# Side-chain changes in an antibody Fv against a TusC homolog

The target is the protein TusC homolog from Aliivibrio fischeri: MNRLGFVFQSAPHSTSKGREGLDAILAASAYSEDIQIFFIGDGVLQLLKNQEPEKILSRDYISGFKMLELYDLEEIFVCQNAMGNRGIKEEYLLIDVDSISNKDINEKLSQCDQIMVF

Starting Fv, numbered sequentially along each chain: VH: EVQLVESGGGLVKPGGSLRLSCAASGFTFSRYVMHWVRQTPEKRLEWVATINRNGKHKYFPDSVKGRFTISRDNAKNSLYLQMNSLRAEDTAVYYCARGHRNSLGKVVLAMGVWGQGTTVTVSS VL: DIVMTQTPLSLSVTPGQPASISCKSSQRLGLGENINWLNWYLQKPGQSPQLLIYYASNRASGVPDRFSGSGSGTDFTLKISRVEAEDVGVYYCMQSIQFPFTFGGGTKVEIK

Folding the sequences together gives this model.
């Protein structure tokens, strides 16, 4: 009934939108059972494992994506083209995701009652 | 009526191994994230491990990573902590803890119910 | 790791009077404006810890309304509006915004 779509399209360093999006997902999880999470474009960069200790800026929210594994949130999707264009393999990511086509992403988004973009 | 009962604590020499068990009752065990938390002789609380509901994802602090393993058997309503290569600093009371859920039944990352604890002493 | 600092280390309170415990974190415990990932526990003498407050200000089921939590960012407070004999014990804060989860060093509350 109330399917919520959360779309991450921004790189982690360019705005506060990634942090805001994670906060919104976890707040919404207190009320909704039907949440889908999408990483497209530069958004796929938000899931990369932290491998640069000299960049110890507030990357705390990036590691916070691991908390999704403890919530009842298993519908987490990444765009195949965005991954391929950036040379990113699923094993480089912090969490388990489903890598799906643009067509499948568009179909799933069309089924959402509300979509929020970050 | 919700109960968590730990067992398997005891005296062990450094380098030894010990397996803790936690028997759960009074709730649907498979619906809860589970944790181990220990309390040192100085009364400090330290998080030791977390396991998600189906046992697929496991998390540890660096102090025990590689030495401790967490597991669960949802059919037996049981949580386990396998402790290897024990050190004196692992001496503590070990608590089994159930992850919290709010009044709408949604996950909260806090330890909502704690067992009575089992004592592990690592000494020569 | 996020360091959690509690003050005072101990506190002696006349029954019926208020008590206030501070917990400060080395990093923000909020991702945005919605959730503060700070939890409070009470360990009564001879007992296991019990959850009092989750996410800064939410009382766990069965916790009396004389307990209240507040704060955001790095500064958090637990207040007991009127301390009762059953409130004695050690109070711990804990952050759950990131692994490893970390606890404060504890605040012992006694009746004088």
């Amino acid at each position: 009934m109330n399917r919520l779509g959360f779309v991450f399209q921004s790189a982690p360093h360019s705005t506060s939108k990634g942090r805001e999006g994670l906060d919104a997902i976890l707040a919404a999880s207190a009320y909704s059972e039907d949440i889908q999470i999408f990483f497209i474009g530069d958004g796929v960069l938000q899931l990369l494992k932290n491998q640069e200790p000299e960049k110890i800026l507030s990357r705390d929210y990036i590691s916070g994506f691991k908390m999704l594994e403890l919530y009842d949130l298993e519908e987490i999707f990444v765009c195949q083209n965005a991954m391929g264009n950036r040379g990113i393999k699923e094993e480089y990511l912090l969490i388990d995701v489903d890598s799906i086509s643009n067509k499948d992403i568009n179909e799933k988004l069309s089924q959402c009652d509300q979509i929020m973009v970050f | 009526e919700v109960q968590l009962v730990e067992s398997g604590g005891g005296l062990v020499k450094p380098g030894g191994s010990l397996r803790l068990s936690c028997a759960a009752s009074g709730f649907t065990f498979s619906r809860y994230v589970m944790h181990w938390v220990r309390q040192t002789p100085e009364k400090r609380l330290e998080w030791v491990a977390t396991i998600n509901r189906n046992g697929k994802h496991k998390y540890f602090p660096d102090s025990v990573k590689g030495r401790f393993t967490i597991s669960r058997d949802n059919a037996k309503n049981s949580l386990y902590l396998q402790m290897n290569s024990l050190r004196a600093e692992d001496t503590a009371v070990y608590y089994c803890a159930r992850g919290h859920r709010n009044s709408l039944g949604k996950v909260v990352l806090a330890m909502g119910v704690w067992g009575q604890g089992t004592t592990v002493t690592v000494s020569s | 790791d996020i360091v959690m600092t509690q003050t005072p280390l101990s506190l002696s309170v006349t029954p019926g009077q208020p008590a206030s415990i501070s917990c400060k974190s080395s990093q923000r415990l909020g991702l945005g404006e919605n959730i503060n990932w700070l939890n409070w526990y009470l360990q009564k003498p001879g007992q296991s810890p019990q959850l009092l407050i989750y996410y800064a200000s939410n009382r766990a089921s069965g916790v009396p309304d004389r307990f209240s939590g507040s704060g955001s960012g790095t500064d958090f407070t637990l207040k007991i509006s009127r301390v009762e004999a059953e409130d004695v014990g050690v109070y711990y804060c804990m952050q759950s915004i990131q692994f490893p989860f970390t606890f404060g060093g504890g605040t012992k509350v006694e009746i004088k």

All structures and binding effects described here are computed, not measured.

## Variant 1

Heavy-chain N102D and K106Q (CDR-H3) accompany light-chain G32S (CDR-L1). The original lysine forms a salt bridge with target E33. Predicted binding is probably reduced, so the starting Fv remains the template, the best design so far. The glutamine hydrogen-bonds to the backbone of target L26 and A27, but a less positive loop may suit this acidic site poorly.

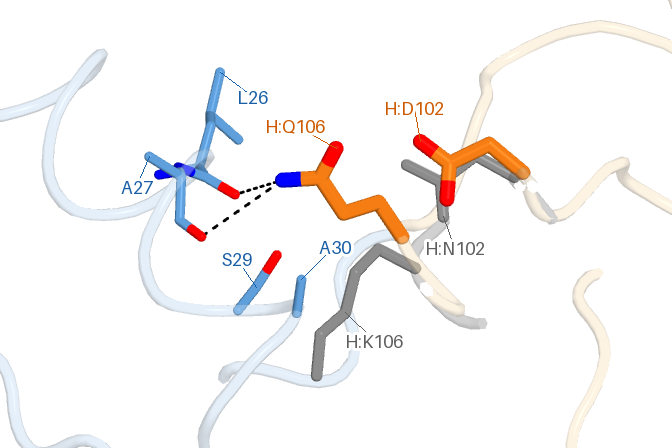
Heavy-chain K106Q and N102D near target L26, A27 and A30, with old side chains overlaid in gray, new ones orange and the target blue. Dashes in these pictures mark polar contacts in a single prediction; only those that persist from model to model count as bonds in the text.

## Variant 2

Heavy-chain H57K (CDR-H2) joins light-chain Q27R (CDR-L1) and Y55V (CDR-L2). The histidine rests against target E69, and the tyrosine hydrogen-bonds to target Y71. Predicted binding is essentially unchanged, and the template stays. New salt bridges with target E69, D96 and D60 may offset the lost hydrogen bond.

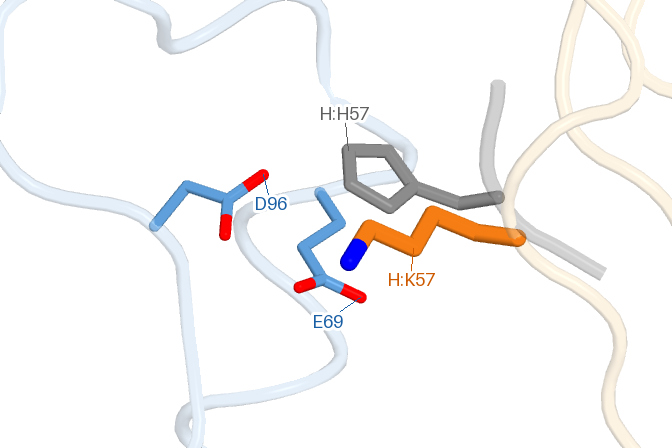
Heavy-chain H57K beside target E69 and D96.

## Variant 3

The light-chain changes are G30E and I35K (CDR-L1) and Q98Y (CDR-L3). The isoleucine lies against target L26 and A27. Predicted binding is probably reduced. Although the tyrosine reaches target D60 and S63, the lysine finds no stable partner, suggesting that charge substitutes poorly for nonpolar packing here.

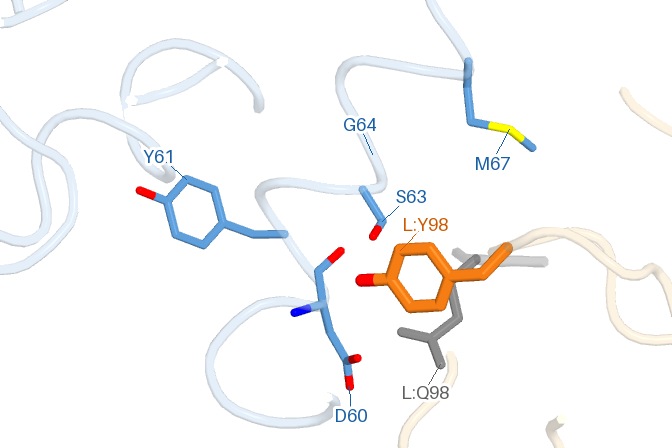
Light-chain Q98Y near target D60, S63 and M67.

## Variant 4

Heavy-chain R101K and K106I, both in CDR-H3, come with light-chain G32Y. The old arginine and lysine pair with target D72 and E33, respectively. The set is predicted to be harmful. The pose shifts and both salt bridges disappear, which probably outweighs the tyrosine's hydrogen bonds to target S16 and E20.

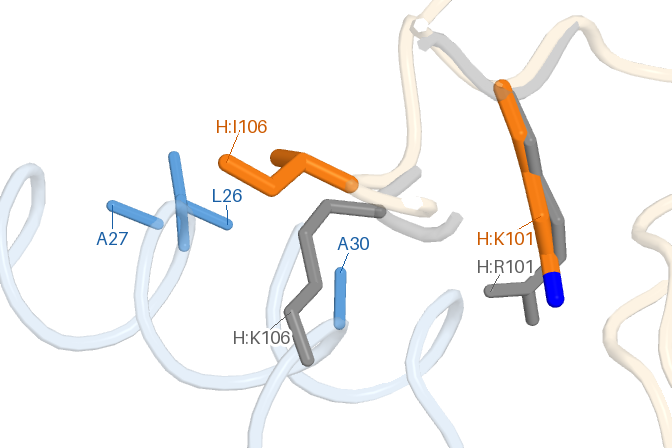
Overlay of heavy-chain K106I and R101K with target L26, A27 and A30.

## Variant 5

Heavy-chain R53Q (CDR-H2) is combined with light-chain G30S and W37F (CDR-L1). The arginine pairs with target D72, while the tryptophan covers target L26. These changes are predicted to be harmless but are not kept. Glutamine hydrogen-bonds to target D72 and the L70 backbone, plausibly replacing the salt bridge; phenylalanine only grazes the target.

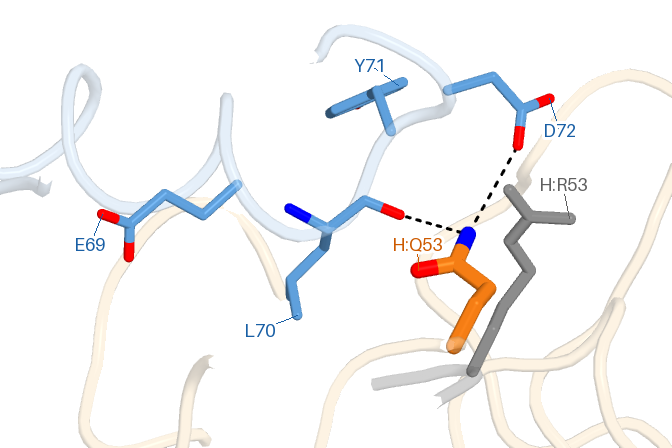
Heavy-chain R53Q beside target L70 and D72.

## Variant 6

Heavy-chain K106R accompanies light-chain G32S and W37Y. The lysine contacts target S29, A30 and E33, the glycine brushes D23, and the tryptophan meets L26. Predicted binding is improved, and this becomes the template. Arginine keeps the salt bridge while extending to target S32, and serine settles against target E20 and D23. Either could explain the gain, whereas the tyrosine makes little contact.

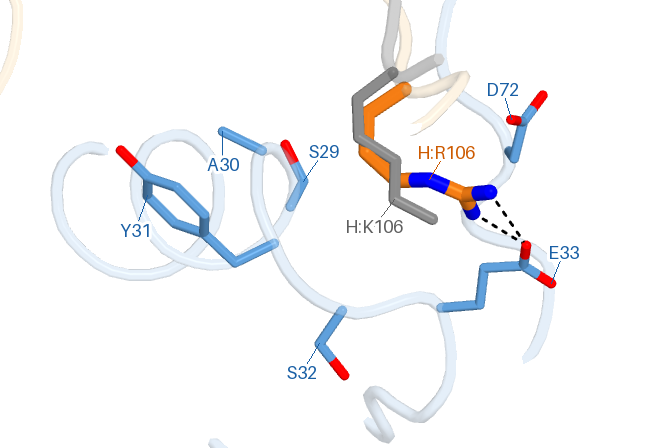
Heavy-chain K106R with target S29, A30, S32 and E33.

## Variant 7

Heavy-chain L109V (CDR-H3) joins light-chain L31Y and N34S (CDR-L1). The first leucine touches target L70 and Y71, the second R19, L22 and D23; the asparagine hydrogen-bonds to target D23. The combination is predicted to be helpful and is carried forward. The tyrosine additionally reaches target L26, Y61 and G64, valine adds M67, and serine preserves the D23 bonds. Broader packing is a likely cause, though no change is isolated.

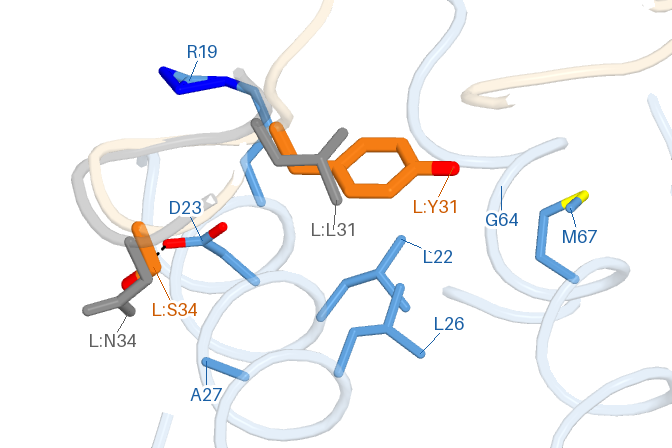
Light-chain L31Y and N34S against target L22, D23, L26 and G64.

## Variant 8

The heavy-chain changes are R31K (CDR-H1), R53H and R106K. R31 has no lasting contact, R53 pairs with target D72 and E74, and R106 with target E33. Predicted binding is about unchanged, leaving the template in place. Lysine at 106 retains the salt bridge, while the histidine nearly disengages, suggesting that the ion pairs at 53 are dispensable.

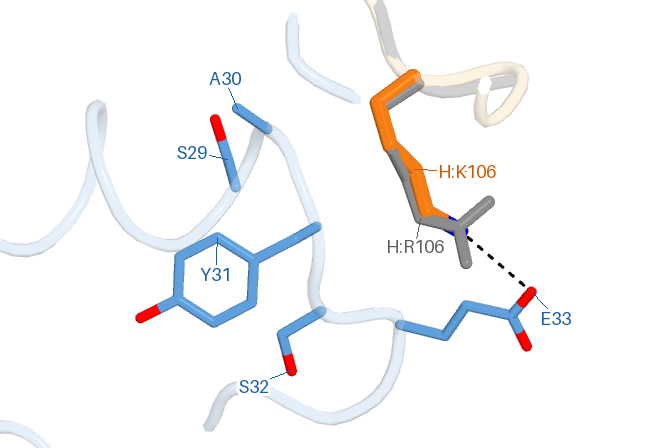
Heavy-chain R106K near target A30, Y31 and E33.

## Variant 9

Heavy-chain R53Q and V109L come with light-chain S32G. The arginine engages target D72 and E74, the valine M67, L70 and Y71, and the serine E20 and D23. The set is predicted to be harmless and is not adopted. The replacements appear to cover similar ground: leucine keeps the valine's partners, glutamine hydrogen-bonds to target D72, and the glycine backbone to target D23.

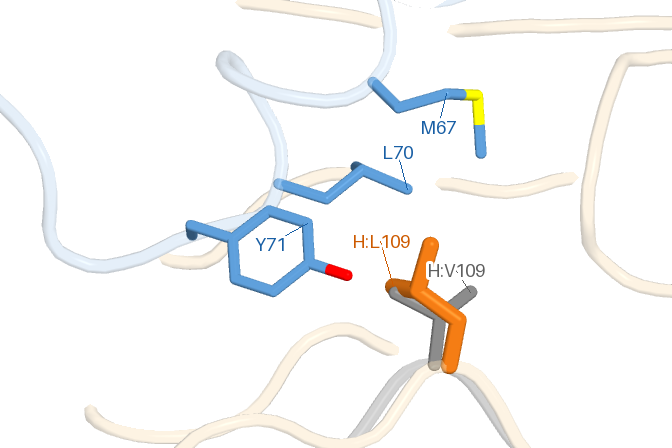
Heavy-chain V109L against target M67, L70 and Y71.

## Variant 10

Heavy-chain R106K is combined with light-chain G30D and Q98G. The arginine pairs with target E33, the glycine has no stable contact, and the glutamine skims target D60, S63 and M67. Predicted binding is slightly improved, giving a new template. The lysine lies on target A30 and Y31 without the salt bridge. Backbone hydrogen bonds from light-chain D30 and R28 to target R59 may supply the small gain.

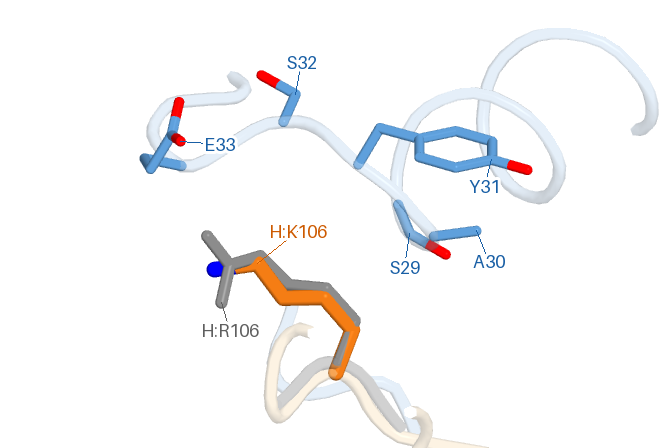
Heavy-chain R106K alongside target S29 through E33.

## Variant 11

Heavy-chain V107M (CDR-H3) accompanies light-chain Y31E and, in CDR-L3, F101L. The valine touches target Y71 and D72, the tyrosine spans L22, D23, L26, Y61 and G64, and the phenylalanine meets M67. Predicted binding is greatly reduced. No reliable pose emerges, but a carboxylate among target leucines and beside D23 is a plausible liability.

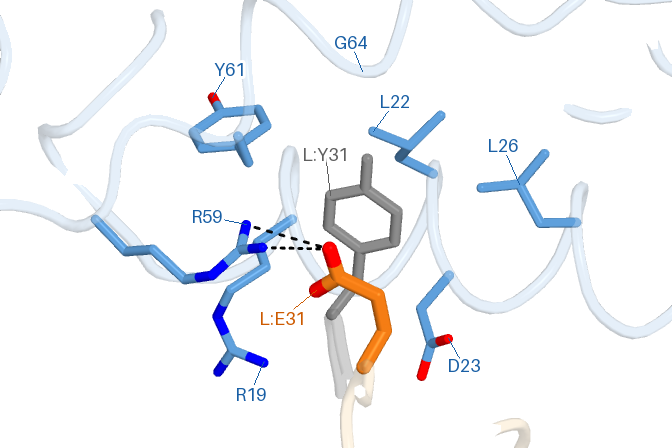
Light-chain Y31E with target L22, D23, L26 and Y61.

## Variant 12

Heavy-chain V107W joins light-chain S32K and I35G. Beforehand, the valine contacts target Y71 and D72, the serine E20 and D23, and the isoleucine A27. Together they are predicted to be very harmful. Tryptophan lies on target L70 and Y71 while heavy-chain T50 and Y59 lose their hold on L70, suggesting crowding. Glycine also gives up the isoleucine's contact.

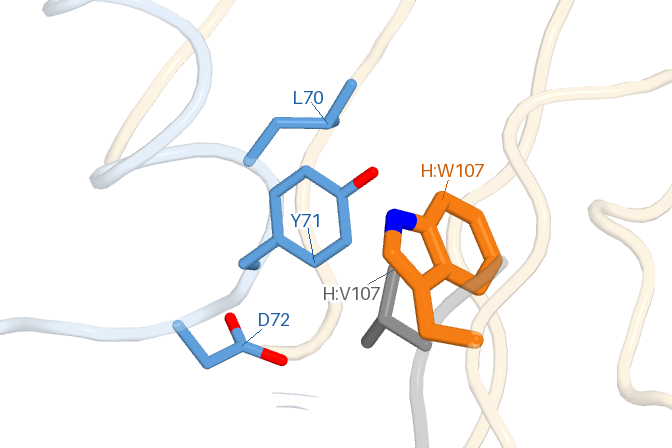
Heavy-chain V107W beside target L70, Y71 and D72.

## Variant 13

Heavy-chain K106Q comes with light-chain I35M and Y37S. The lysine rests on target A30 and Y31, the isoleucine on A27, and the tyrosine on L26. Predicted binding is sharply reduced. Glutamine and methionine stay in contact, but serine does not. The missing aromatic ring, the lost positive charge, or both may be responsible.

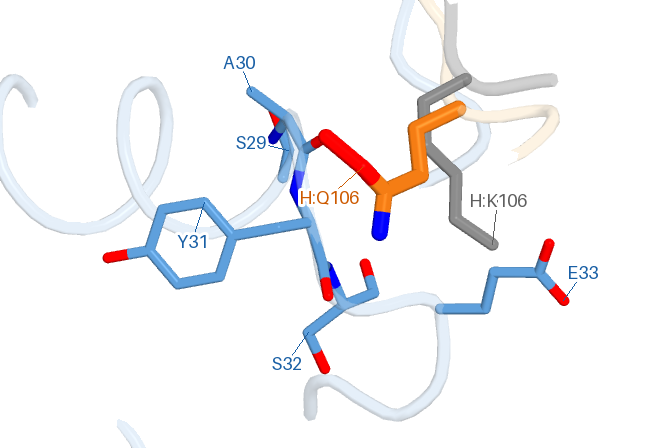
Heavy-chain K106Q near target A30 and Y31.

## Variant 14

Heavy-chain K106T is combined with light-chain Y31D and S32Y. The lysine meets target A30 and Y31, and both light-chain residues touch target D23 and its neighbours. The variant is predicted to be strongly harmful. It cannot be placed confidently on the target; as in variant 11, an acid near target D23 may be repelled.

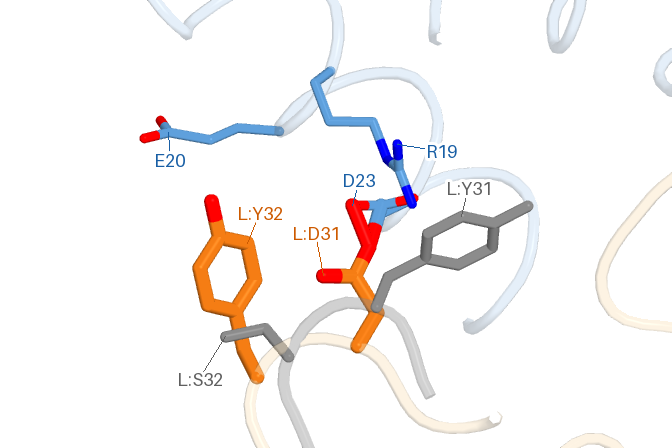
Overlay of light-chain Y31D and S32Y with target R19, E20 and D23.

## Variant 15

Heavy-chain R53H and K106R accompany light-chain Y31L. The arginine pairs with target D72 and E74, the lysine touches A30 and Y31, and the tyrosine covers the target patch around L22. Predicted binding is roughly unchanged, and the template is retained. Leucine covers less surface and histidine only hydrogen-bonds to target D72, but the new arginine's salt bridge with target E33 may compensate.

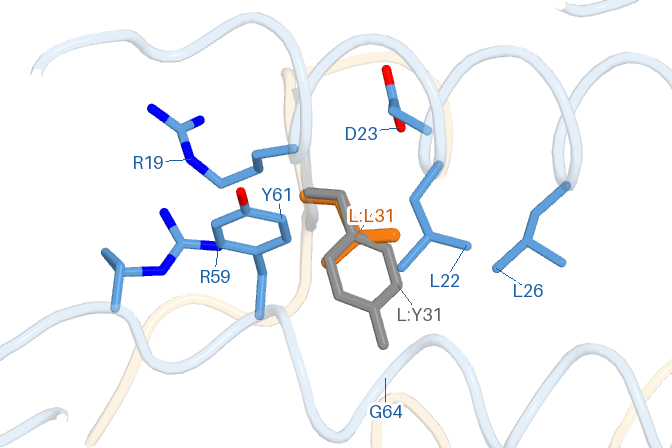
Light-chain Y31L near target L22, D23, L26 and Y61.

## Variant 16

Heavy-chain L104G and V107I, both in CDR-H3, join light-chain Y31L. The old leucine contacts target Y31, the valine Y71 and D72, and the tyrosine the L22 patch. Here predicted binding is reduced. Isoleucine adds target L70, but glycine makes no lasting contact and the new leucine misses target L26, Y61 and G64. Thinner packing in both loops may explain the decline.

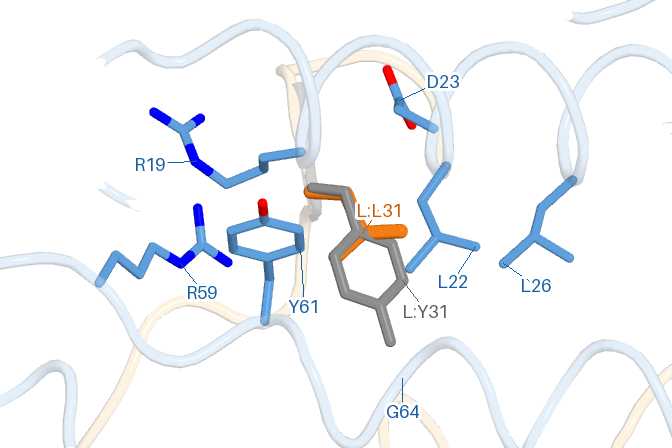
Light-chain Y31L with target R19, L22, D23 and R59.

## Variant 17

Heavy-chain N102D and V109L come with light-chain Y31L. The asparagine hydrogen-bonds to the target A30 backbone, while the valine and tyrosine sit around target L70 and L22, respectively. Predicted binding is greatly reduced. The aspartate, unable to donate a side-chain hydrogen bond, loses contact. It is the likeliest cause, since it also appears in variant 1 and each leucine is tolerated in another combination.

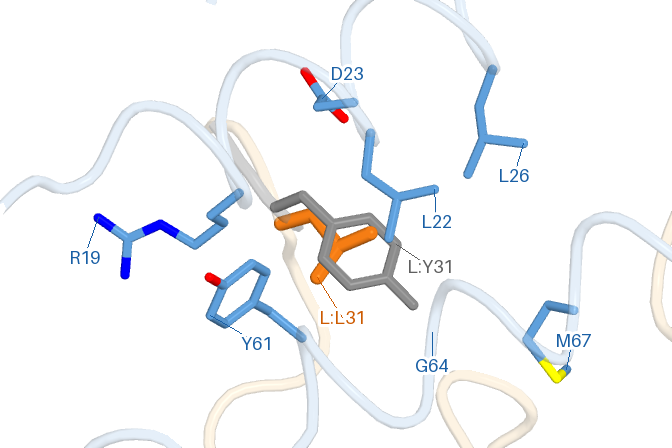
Light-chain Y31L beside target L22, D23, L26 and M67.

## Variant 18

The heavy-chain changes K106R, V107L and V109L all fall in CDR-H3. The lysine touches target A30 and Y31, and the valines share target Y71. The trio is predicted to be harmful. Arginine pairs with target E33, but L107 trades target D72 for L70, and light-chain F101 leaves target M67. Two larger side chains may fit less well here, though the contacts do not settle this.

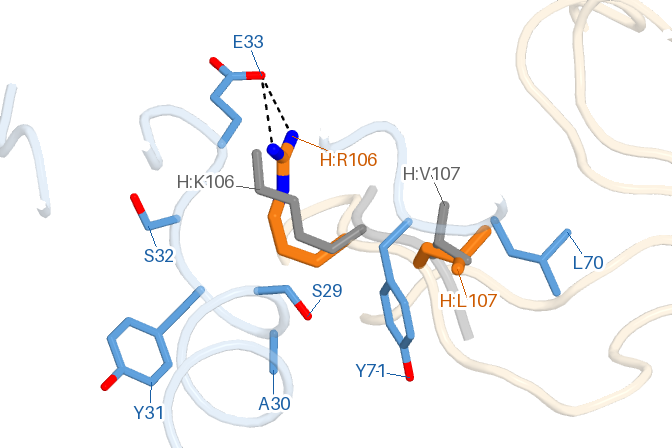
Heavy-chain K106R and V107L with target A30, E33, L70 and Y71.

## The best design and what the target favors

Variant 10 is the best overall: VH: EVQLVESGGGLVKPGGSLRLSCAASGFTFSRYVMHWVRQTPEKRLEWVATINRNGKHKYFPDSVKGRFTISRDNAKNSLYLQMNSLRAEDTAVYYCARGHRNSLGKVVVAMGVWGQGTTVTVSS VL: DIVMTQTPLSLSVTPGQPASISCKSSQRLDYSESINYLNWYLQKPGQSPQLLIYYASNRASGVPDRFSGSGSGTDFTLKISRVEAEDVGVYYCMQSIGFPFTFGGGTKVEIK

It carries heavy-chain L109V and light-chain G30D, L31Y, G32S, N34S, W37Y and Q98G, with heavy-chain 106 back to lysine. Predicted binding is greatly improved over the start, and the interface is modelled confidently.

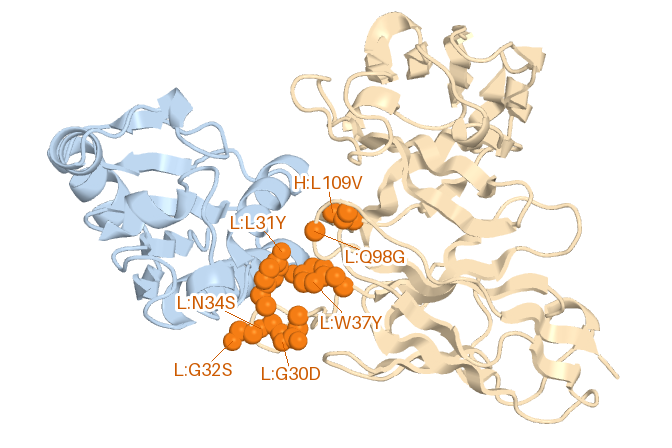
The final complex, with the target pale blue, the binder pale orange and side chains that differ from the start as orange spheres.

The predictions favor nonpolar cover over two target patches. Target M67, L70 and Y71 take compact valines at heavy-chain 107 and 109, supported by heavy-chain V33, T50 and Y59 and light-chain F99 and F101. Target L22, L26 and A27 suit tyrosine (or sometimes leucine) at light-chain 31, isoleucine at 35 and an aromatic ring at 37. Serines at light-chain 32 and 34 fit beside target D23.

Near the target's acidic loops, the predictions favor arginine at heavy-chain 101 and lysine or arginine at 106, whereas 53 also accepts glutamine or histidine. Because changes come in groups, individual blame remains an inference, but the predictions argue against acids at light-chain 31 or heavy-chain 102, enlarging heavy-chain 107, and stripping the side chains from heavy-chain 104 or light-chain 35 and 37.